# Fitting a nanobody to the β-sheet face of bS6

How does a binder grip a surface that mixes oily side chains with charged ones? On the small ribosomal subunit protein bS6 from Candidatus Cloacimonadota, the site is a set of strands and neighboring loops where methionine, isoleucine and aromatic rings lie among arginine, lysine and glutamate. A binder has to cover the nonpolar parts without leaving polar groups stranded.

Target sequence: MENKTERNAMKKFYESMIIIKPLSEEETNQTIETVKNFLTEREAEIDNVNVWGLRRLAYEIEKQADGYYVILYFTLEPNHIKALENFYRLNENIIRFNVIKKDKK

Starting nanobody, 125 residues: QVQLQESGGGLVQPGGSLRLSCAASGFTGSFATMGWFRQAPGKEREFVAASVGGGLLTNYADSVKGRFTISTDNAKNTVYLQMNSLNSGDTAVYYCAAAVSFIEGLDARGNYDYWGQGTQVTVSS

Structure prediction before any mutation:
Amino acid sequence: MENKTERNAMKKFYESMIIIKPLSEEETNQTIETVKNFLTEREAEIDNVNVWGLRRLAYEIEKQADGYYVILYFTLEPNHIKALENFYRLNENIIRFNVIKKDKK
Amino acid sequence: QVQLQESGGGLVQPGGSLRLSCAASGFTGSFATMGWFRQAPGKEREFVAASVGGGLLTNYADSVKGRFTISTDNAKNTVYLQMNSLNSGDTAVYYCAAAVSFIEGLDARGNYDYWGQGTQVTVSS
Repeated sequence: MENKTERNAMKKFYESMIIIKPLSEEETNQTIETVKNFLTEREAEIDNVNVWGLRRLAYEIEKQADGYYVILYFTLEPNHIKALENFYRLNENIIRFNVIKKDKK
Repeated sequence: QVQLQESGGGLVQPGGSLRLSCAASGFTGSFATMGWFRQAPGKEREFVAASVGGGLLTNYADSVKGRFTISTDNAKNTVYLQMNSLNSGDTAVYYCAAAVSFIEGLDARGNYDYWGQGTQVTVSS
């Protein structure tokens, strides 16, 4: 029993920035919740969600001059990262993203 | 163990250009934030530019906007600073800085985890 519960040692710490296109507050919150659900369904532990809010993009992305920035902090097994990135890529409301693997917690 | 190494400094005439590079070693992940600060003799180290999330968000000090451009090569853990239209006020030691996490106060030195040794930029006359 105790040796199998140590699968937590395989989880890594991640920080992820997503940029959501300008939408209503309700649609923006829905997009954030969808990402949180994707993570928790894969047994991620979400440490924090930091909303930076609407900001001018460094350059225009997909005809948007502004983006809504959200930073998610979580632990997740590394084998789910490609699925997360694909999930981001397929979401119409997420125009850019970055996932940073942390060496230390 | 983490080391940041700047390069590309030197002597340049007013109106000229330089490109600074900063490469990280001893770090197996990616830095969420990389930036540049500078320090002229007798002055405090001041913010120049920062890149968050490999360029998803950039910020510049007012004194360099339109003249300096920060960019990154994420595959190499390297940040660059293209400096154009240089003037005597740009003379300083330029320092590379990096943070493991995404940070909001990009101009606050205390938010950065690692610092390079600096490279001298001198704009003569």

Numbering runs sequentially along each chain and follows no antibody scheme. All structures here are models, and every effect on binding is a computed judgment of the modelled interface, not a measurement.

The nanobody starts out relying mainly on two loops. In CDR2, Leu56 rests on a patch formed by the target's Met17, Ile19, Arg96 and Phe97. In CDR3, Phe102 lies across the strands and Glu104 pairs with the target's Arg55. Each step makes one or two swaps in the baseline, the best design up to that point.

## The edges of the site: target Trp52 and Lys102

Step 1. What happens with S30R in CDR1 and L57V in CDR2?

Result: The pair is predicted to be very harmful. In the baseline, binder Ser30 only grazes the target's Ile100 and Lys101, while binder Leu57 lies against Trp52 and Tyr69. The variant cannot be placed reliably. Valine may be too short for those rings, or arginine unwelcome near a lysine.

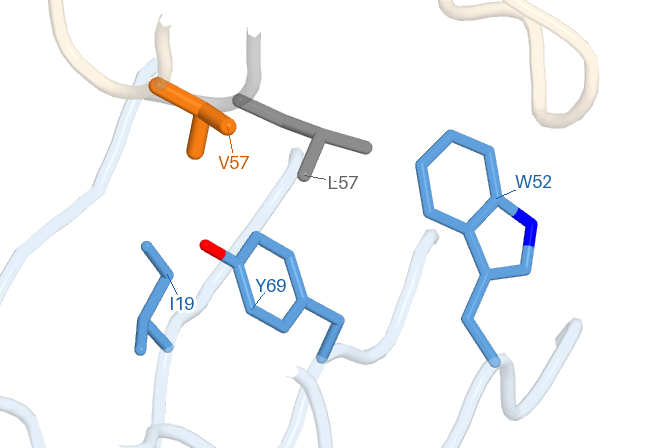
L57V beside target Ile19, Trp52 and Tyr69, with the old side chain in gray, the new one in orange and target residues in blue. Throughout, dashed lines are the polar contacts of just the one model drawn; some don't hold up in repeat predictions, and the text doesn't count them.

Step 2. How does V100T in CDR3 fare?

Result: The calculation favors it, and Thr100 joins the baseline. Binder Val100 simply leans on the target's Lys102, whereas threonine makes a backbone hydrogen bond with it. Threonine has nearly valine's shape but carries a hydroxyl, which probably suits a charged neighbor better.

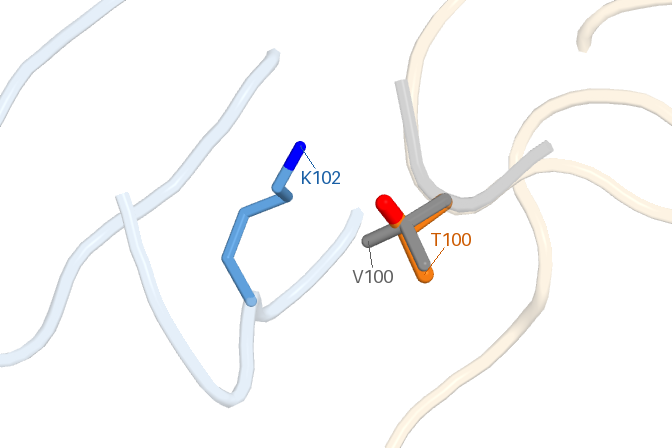
V100T next to target Lys102.

## CDR2 and the surface around target Arg96

Step 3. What do G54K and L56F do together?

Result: They are strongly disfavored. Binder Phe56 covers much the same patch as leucine, trading Ile19 for the target's Asn98 and keeping a backbone hydrogen bond to Tyr69. Binder Gly54 brushes Asn98, but Lys54 finds no lasting partner. These modest changes do not explain so large a drop.

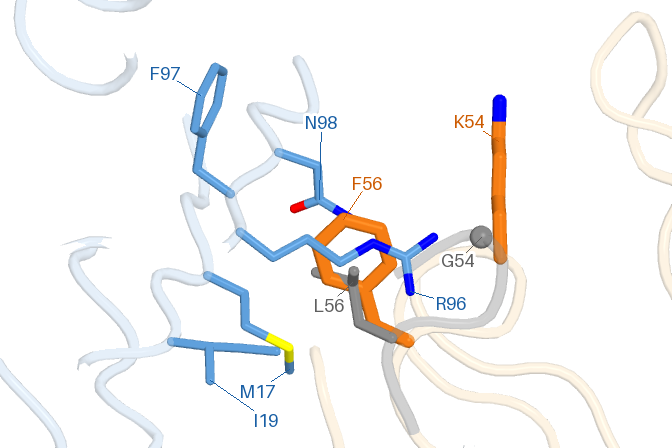
L56F and G54K near target Met17, Ile19, Arg96, Phe97 and Asn98.

Step 4. What about T33I in CDR1 with L56P in CDR2?

Result: This combination is predicted to be helpful, and both swaps are kept. Binder position 33 has no steady contact with the target before or after. Pro56 leaves the Met17 patch for the target loop carrying Leu57, Tyr59 and Ile61, and its backbone bonds to that of Ala58 instead of to Tyr69.

The neighbors adjust too. Binder Gly54 gains a backbone hydrogen bond to the target's Arg96, and binder Leu57 reaches Arg55. Binder Phe102 adds a backbone bond to Tyr73 while losing its packing against Glu15 and Ser16. Proline restricts the backbone and may hold CDR2 in this new arrangement, though this step alone cannot divide the credit.

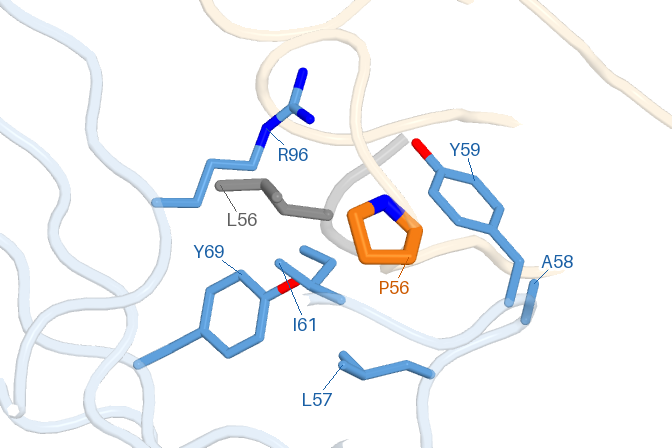
L56P with target Leu57, Ala58, Tyr59, Ile61, Tyr69 and Arg96, the old binder overlaid on the new pose.

Step 5. How does the interface take G53S in CDR2 and S101N in CDR3?

Result: The prediction is for serious harm, with no dependable pose. In the baseline, the backbone of binder Gly53 hydrogen-bonds to the target's Asn98, and binder Ser101 bonds to both Glu15 and Lys102. Each swap adds bulk at a close polar contact, so either could be responsible.

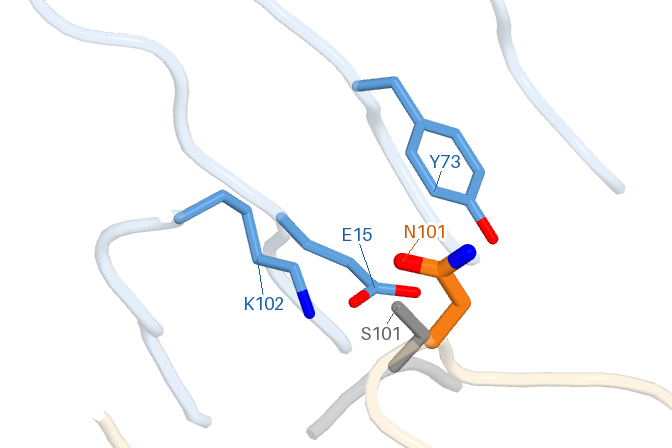
S101N among target Glu15, Tyr73 and Lys102.

Step 6. What if P56L restores the leucine while Ile33 stays?

Result: The calculation strongly disfavors the reversal. Binder Leu56 returns to the Met17 patch and its bond with Tyr69, abandoning the target loop around Ala58. Binder Phe102 regains packing on Glu15, but Gly54 loses its bond to Arg96. This single swap shows that proline matters in its own right, apparently by setting where CDR2 lies.

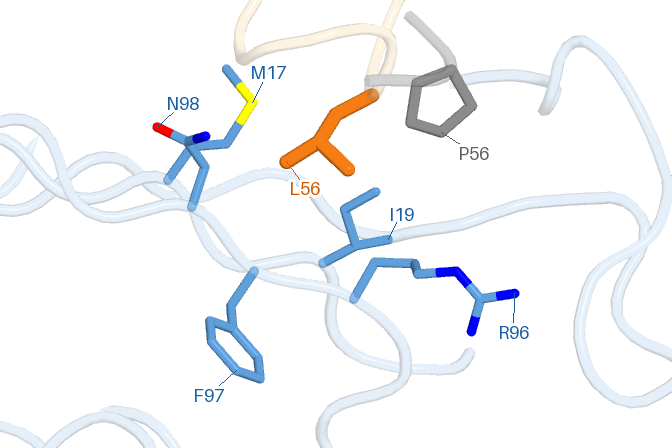
P56L against target Met17, Ile19, Arg96, Phe97 and Asn98, the old binder overlaid on the new pose.

## CDR2 and CDR3 on either side of target Trp52

Step 7. Where do P56F and E104V lead?

Result: Together they are predicted to be very harmful, and the model finds no convincing placement. The binder gives up both the proline that meets the target's Ala58 loop and the glutamate that lies on Trp52 and forms a salt bridge with Arg55. Their shares of the loss cannot be separated here.

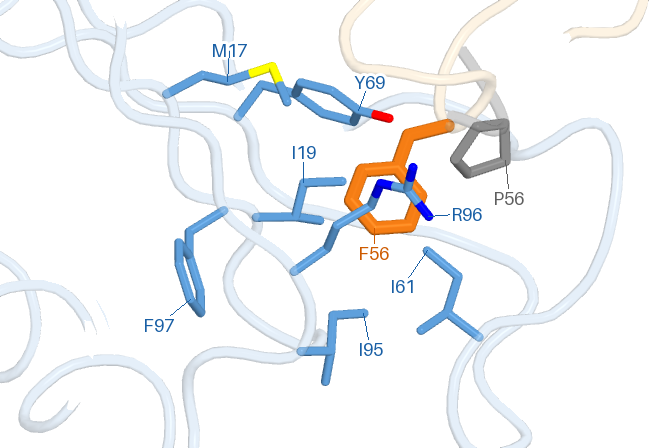
P56F near target Met17, Ile19, Ile61, Tyr69 and Arg96, the variant overlaid on the earlier design's pose.

Step 8. What comes of I103V and G105D, both in CDR3?

Result: The pair is favored, and both swaps enter the baseline. Binder Val103 only skims the target's Trp52, as isoleucine does, and position 105 has no steady partner as either glycine or aspartate. Binder Phe102 recovers its packing against Glu15. An indirect effect on loop shape is possible, but the contacts do not reveal which swap helps.

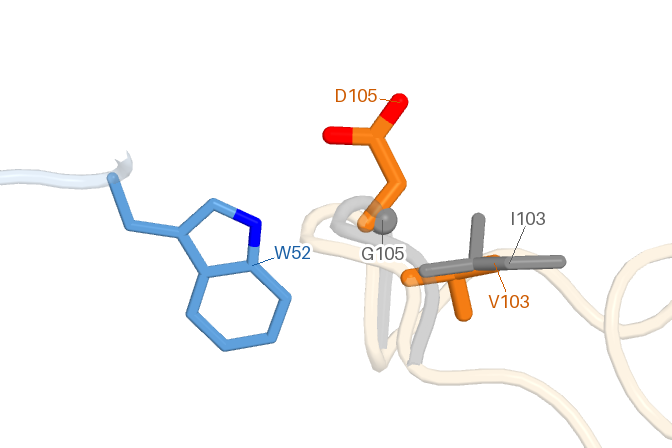
I103V and G105D with target Trp52.

Step 9. How does P56E compare with the proline?

Result: It is predicted to be harmful. Binder Glu56 keeps the backbone bond to the target's Ala58 and touches Ile19, Ile61 and Arg96, but lets go of Leu57 and Tyr59. No salt bridge with Arg96 appears. Meanwhile binder Gly53 loses its bond to Asn98 and Gly54 its bond to Arg96, again suggesting that proline organizes the residues beside it.

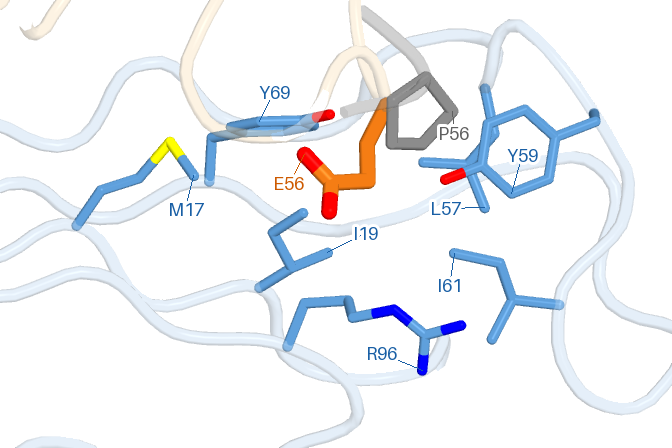
P56E among target Ile19, Leu57, Tyr59, Ile61 and Arg96.

Step 10. What does E104V do by itself?

Result: The calculation disfavors it. Binder Val104 still rests on the target's Trp52, but the salt bridge to Arg55 is gone. Glutamate can lay its carbon chain on the ring while offering its charged tip to arginine, and valine does only the first job. The missing charge is the likely cost.

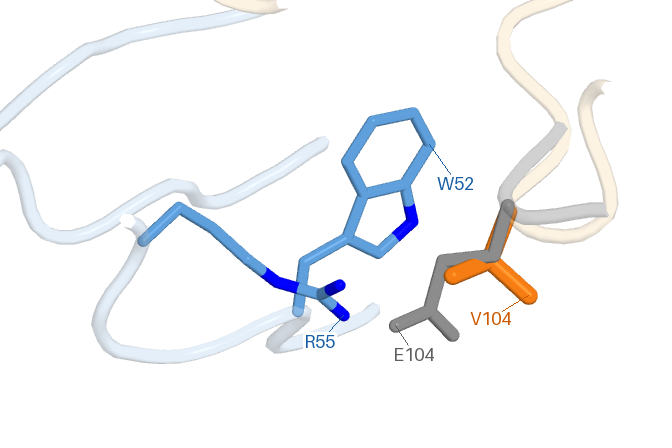
E104V beside target Trp52 and Arg55.

Step 11. And G53P combined with E104Y?

Result: A large penalty is predicted, and the variant has no trustworthy pose. By now binder Gly53 makes backbone hydrogen bonds to the target's Arg96 and Asn98. Proline lacks a backbone NH and allows far fewer conformations, while tyrosine at 104 cannot form the salt bridge. Either change could unsettle the fit.

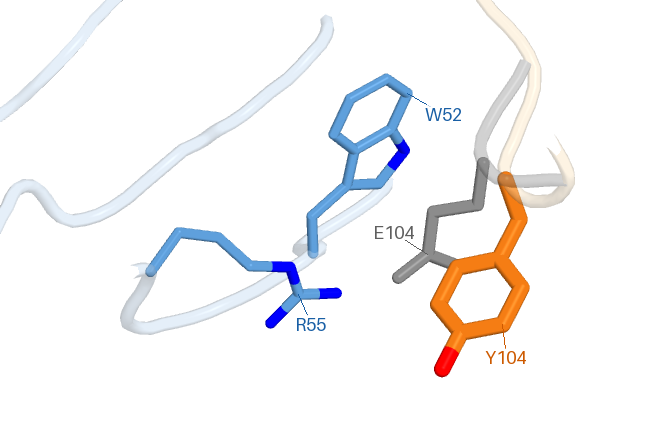
E104Y near target Trp52 and Arg55, the variant overlaid on the earlier design's pose.

Step 12. What is the effect of G54E with E104W?

Result: These swaps are heavily disfavored. Binder Trp104 contacts the target's Trp52 and Arg55, but without a charge pair. Binder Glu54 loses glycine's bond to Arg96 and makes only glancing contact with Tyr59 and Asn98, and the bond from Gly53 to Asn98 also disappears. Both loops lose polar contacts, so neither swap can be singled out.

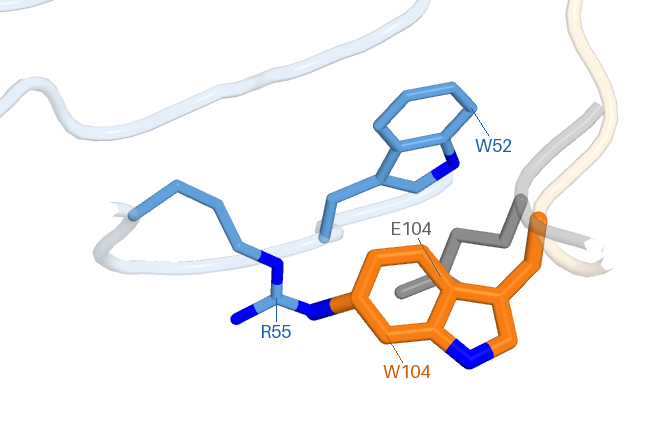
E104W against target Trp52 and Arg55.

## CDR1, CDR3 and the central strands

Step 13. What follows from S30F and F102G?

Result: The predicted harm is severe, and no pose can be assigned with confidence. Binder Ser30 only brushes the target's Ile100. Binder Phe102, however, spans Glu15, Met17, Trp52, Ile71, Asn98 and Ile100, with a backbone bond to Glu15. Removing that ring plausibly empties the center of the interface, although the added bulk at 30 may contribute.

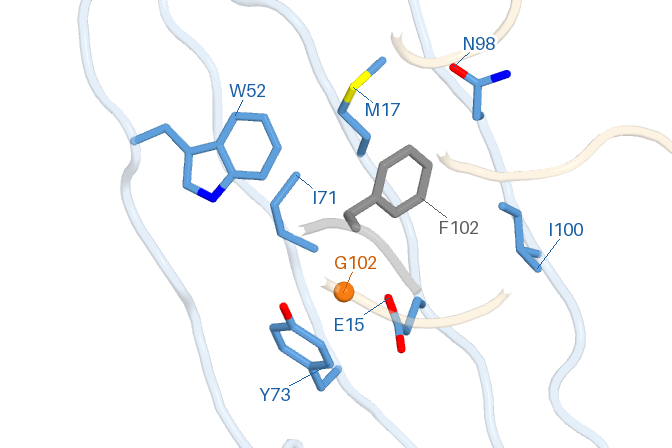
F102G over target Glu15, Met17, Trp52, Ile71, Asn98 and Ile100, the variant overlaid on the earlier design's pose.

Step 14. How do S30G and E104F perform?

Result: The calculation comes out strongly against them. Binder Gly30 keeps the same faint touch on the target's Ile100, and binder Phe104 lies on Trp52 without a salt bridge to Arg55. That loss fits the valine result, though a more flexible CDR1 could add to it.

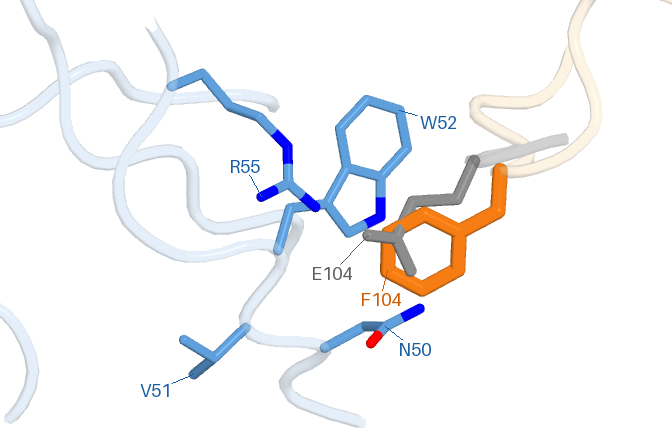
E104F near target Asn50, Val51, Trp52 and Arg55.

## The glycines of CDR2

Step 15. What happens when G55L adds a side chain next to the proline?

Result: It is predicted to be very harmful. Binder Gly55 sits lightly by the target's Tyr59 and Arg96, whereas Leu55 spreads over Met17, Ile19, Arg96, Phe97 and Asn98. Binder Pro56 picks up Ile19 and a backbone bond to Tyr69, and Phe102 picks up Ser16.

In exchange, binder Val52 leaves the target's Trp52, binder Leu57 leaves Arg55, and Gly54 loses its bond to Arg96. As in step 6, filling the Met17 patch seems to pull CDR2 out of a better arrangement.

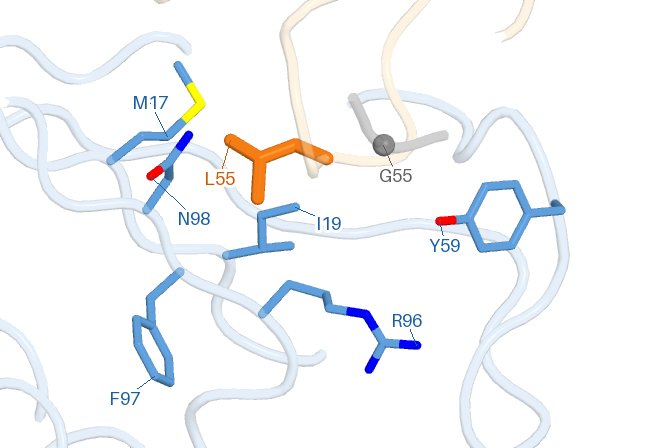
G55L among target Met17, Ile19, Tyr59, Arg96, Phe97 and Asn98.

Step 16. What about P56L paired with E104P?

Result: This variant is strongly disfavored. Binder Leu56 moves from the target's Ala58 loop to Met17, Arg96 and Phe97. Binder Val52 gains Met17, but Gly54 again loses its bond to Arg96. Binder Pro104 keeps contact with Trp52 and drops the salt bridge. Both changes echo earlier single swaps that are also disfavored.

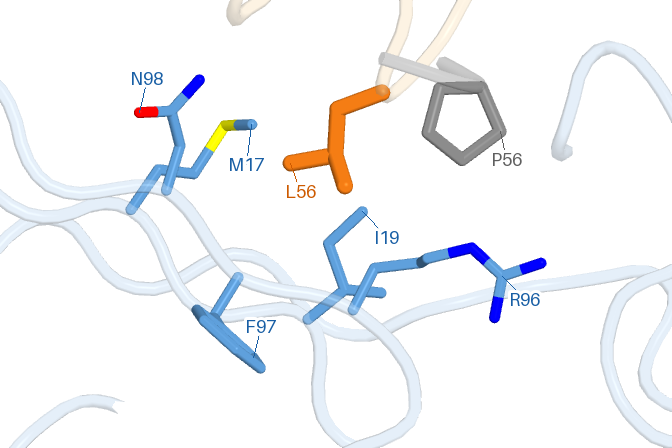
P56L by target Met17, Ile19, Arg96, Phe97 and Asn98, the old binder overlaid on the new pose.

Step 17. How do G54L and T100S work out?

Result: Substantial harm is predicted. Binder Leu54 keeps the backbone bond to the target's Arg96 and adds one to Tyr59, and Val52 gains Met17, but Gly53 loses its bond to Asn98. Binder Ser100 retains the backbone bond to Lys102 but not the additional hydrogen bond that Thr100 makes in this baseline. Either loss may matter.

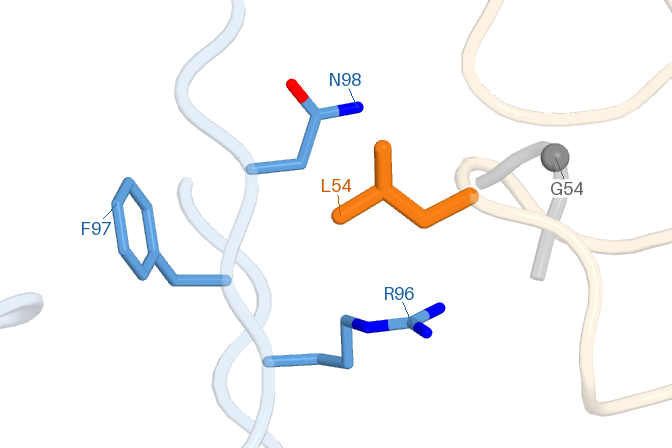
G54L beside target Arg96, Phe97 and Asn98.

## The whole interface

The best design is the baseline from step 8, carrying T33I, L56P, V100T, I103V and G105D. The calculation favors it by a wide margin over the starting nanobody, and its interface is predicted with confidence.

Final sequence: QVQLQESGGGLVQPGGSLRLSCAASGFTGSFAIMGWFRQAPGKEREFVAASVGGGPLTNYADSVKGRFTISTDNAKNTVYLQMNSLNSGDTAVYYCAAATSFVEDLDARGNYDYWGQGTQVTVSS

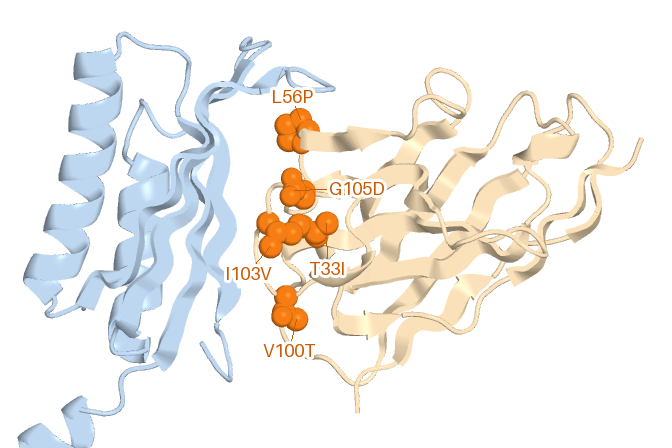
The final complex, with the target in pale blue, the binder in pale orange and side chains that differ from the start as orange spheres.

## What this target wants

In CDR2, the predictions favor proline at binder position 56, set against the target's Leu57, Tyr59 and Ile61 and backbone-bonded to Ala58. They favor keeping the glycines at 53 to 55, with the first two bonding to the target near Arg96 and Asn98, although only Gly55 is tested alone. Binder Val52 and Leu57 supply nonpolar contact with the target's Trp52.

In CDR3, the favored design has small hydroxyl side chains at 100 and 101, with Thr100 facing the target's Lys102 and Ser101 linking it to Glu15. An aromatic ring at 102 covers the central strands, and a glutamate at 104 both rests on Trp52 and pairs with Arg55. Binder Ile33, Val103 and Asp105 are carried along without proof of individual benefit.

The predictions argue against trading that glutamate for an uncharged side chain, replacing the proline, or pushing a leucine from position 55 or 56 into the Met17 patch. On this surface, extra nonpolar contact appears to be worth less than a loop shape that keeps the hydrogen bonds in place.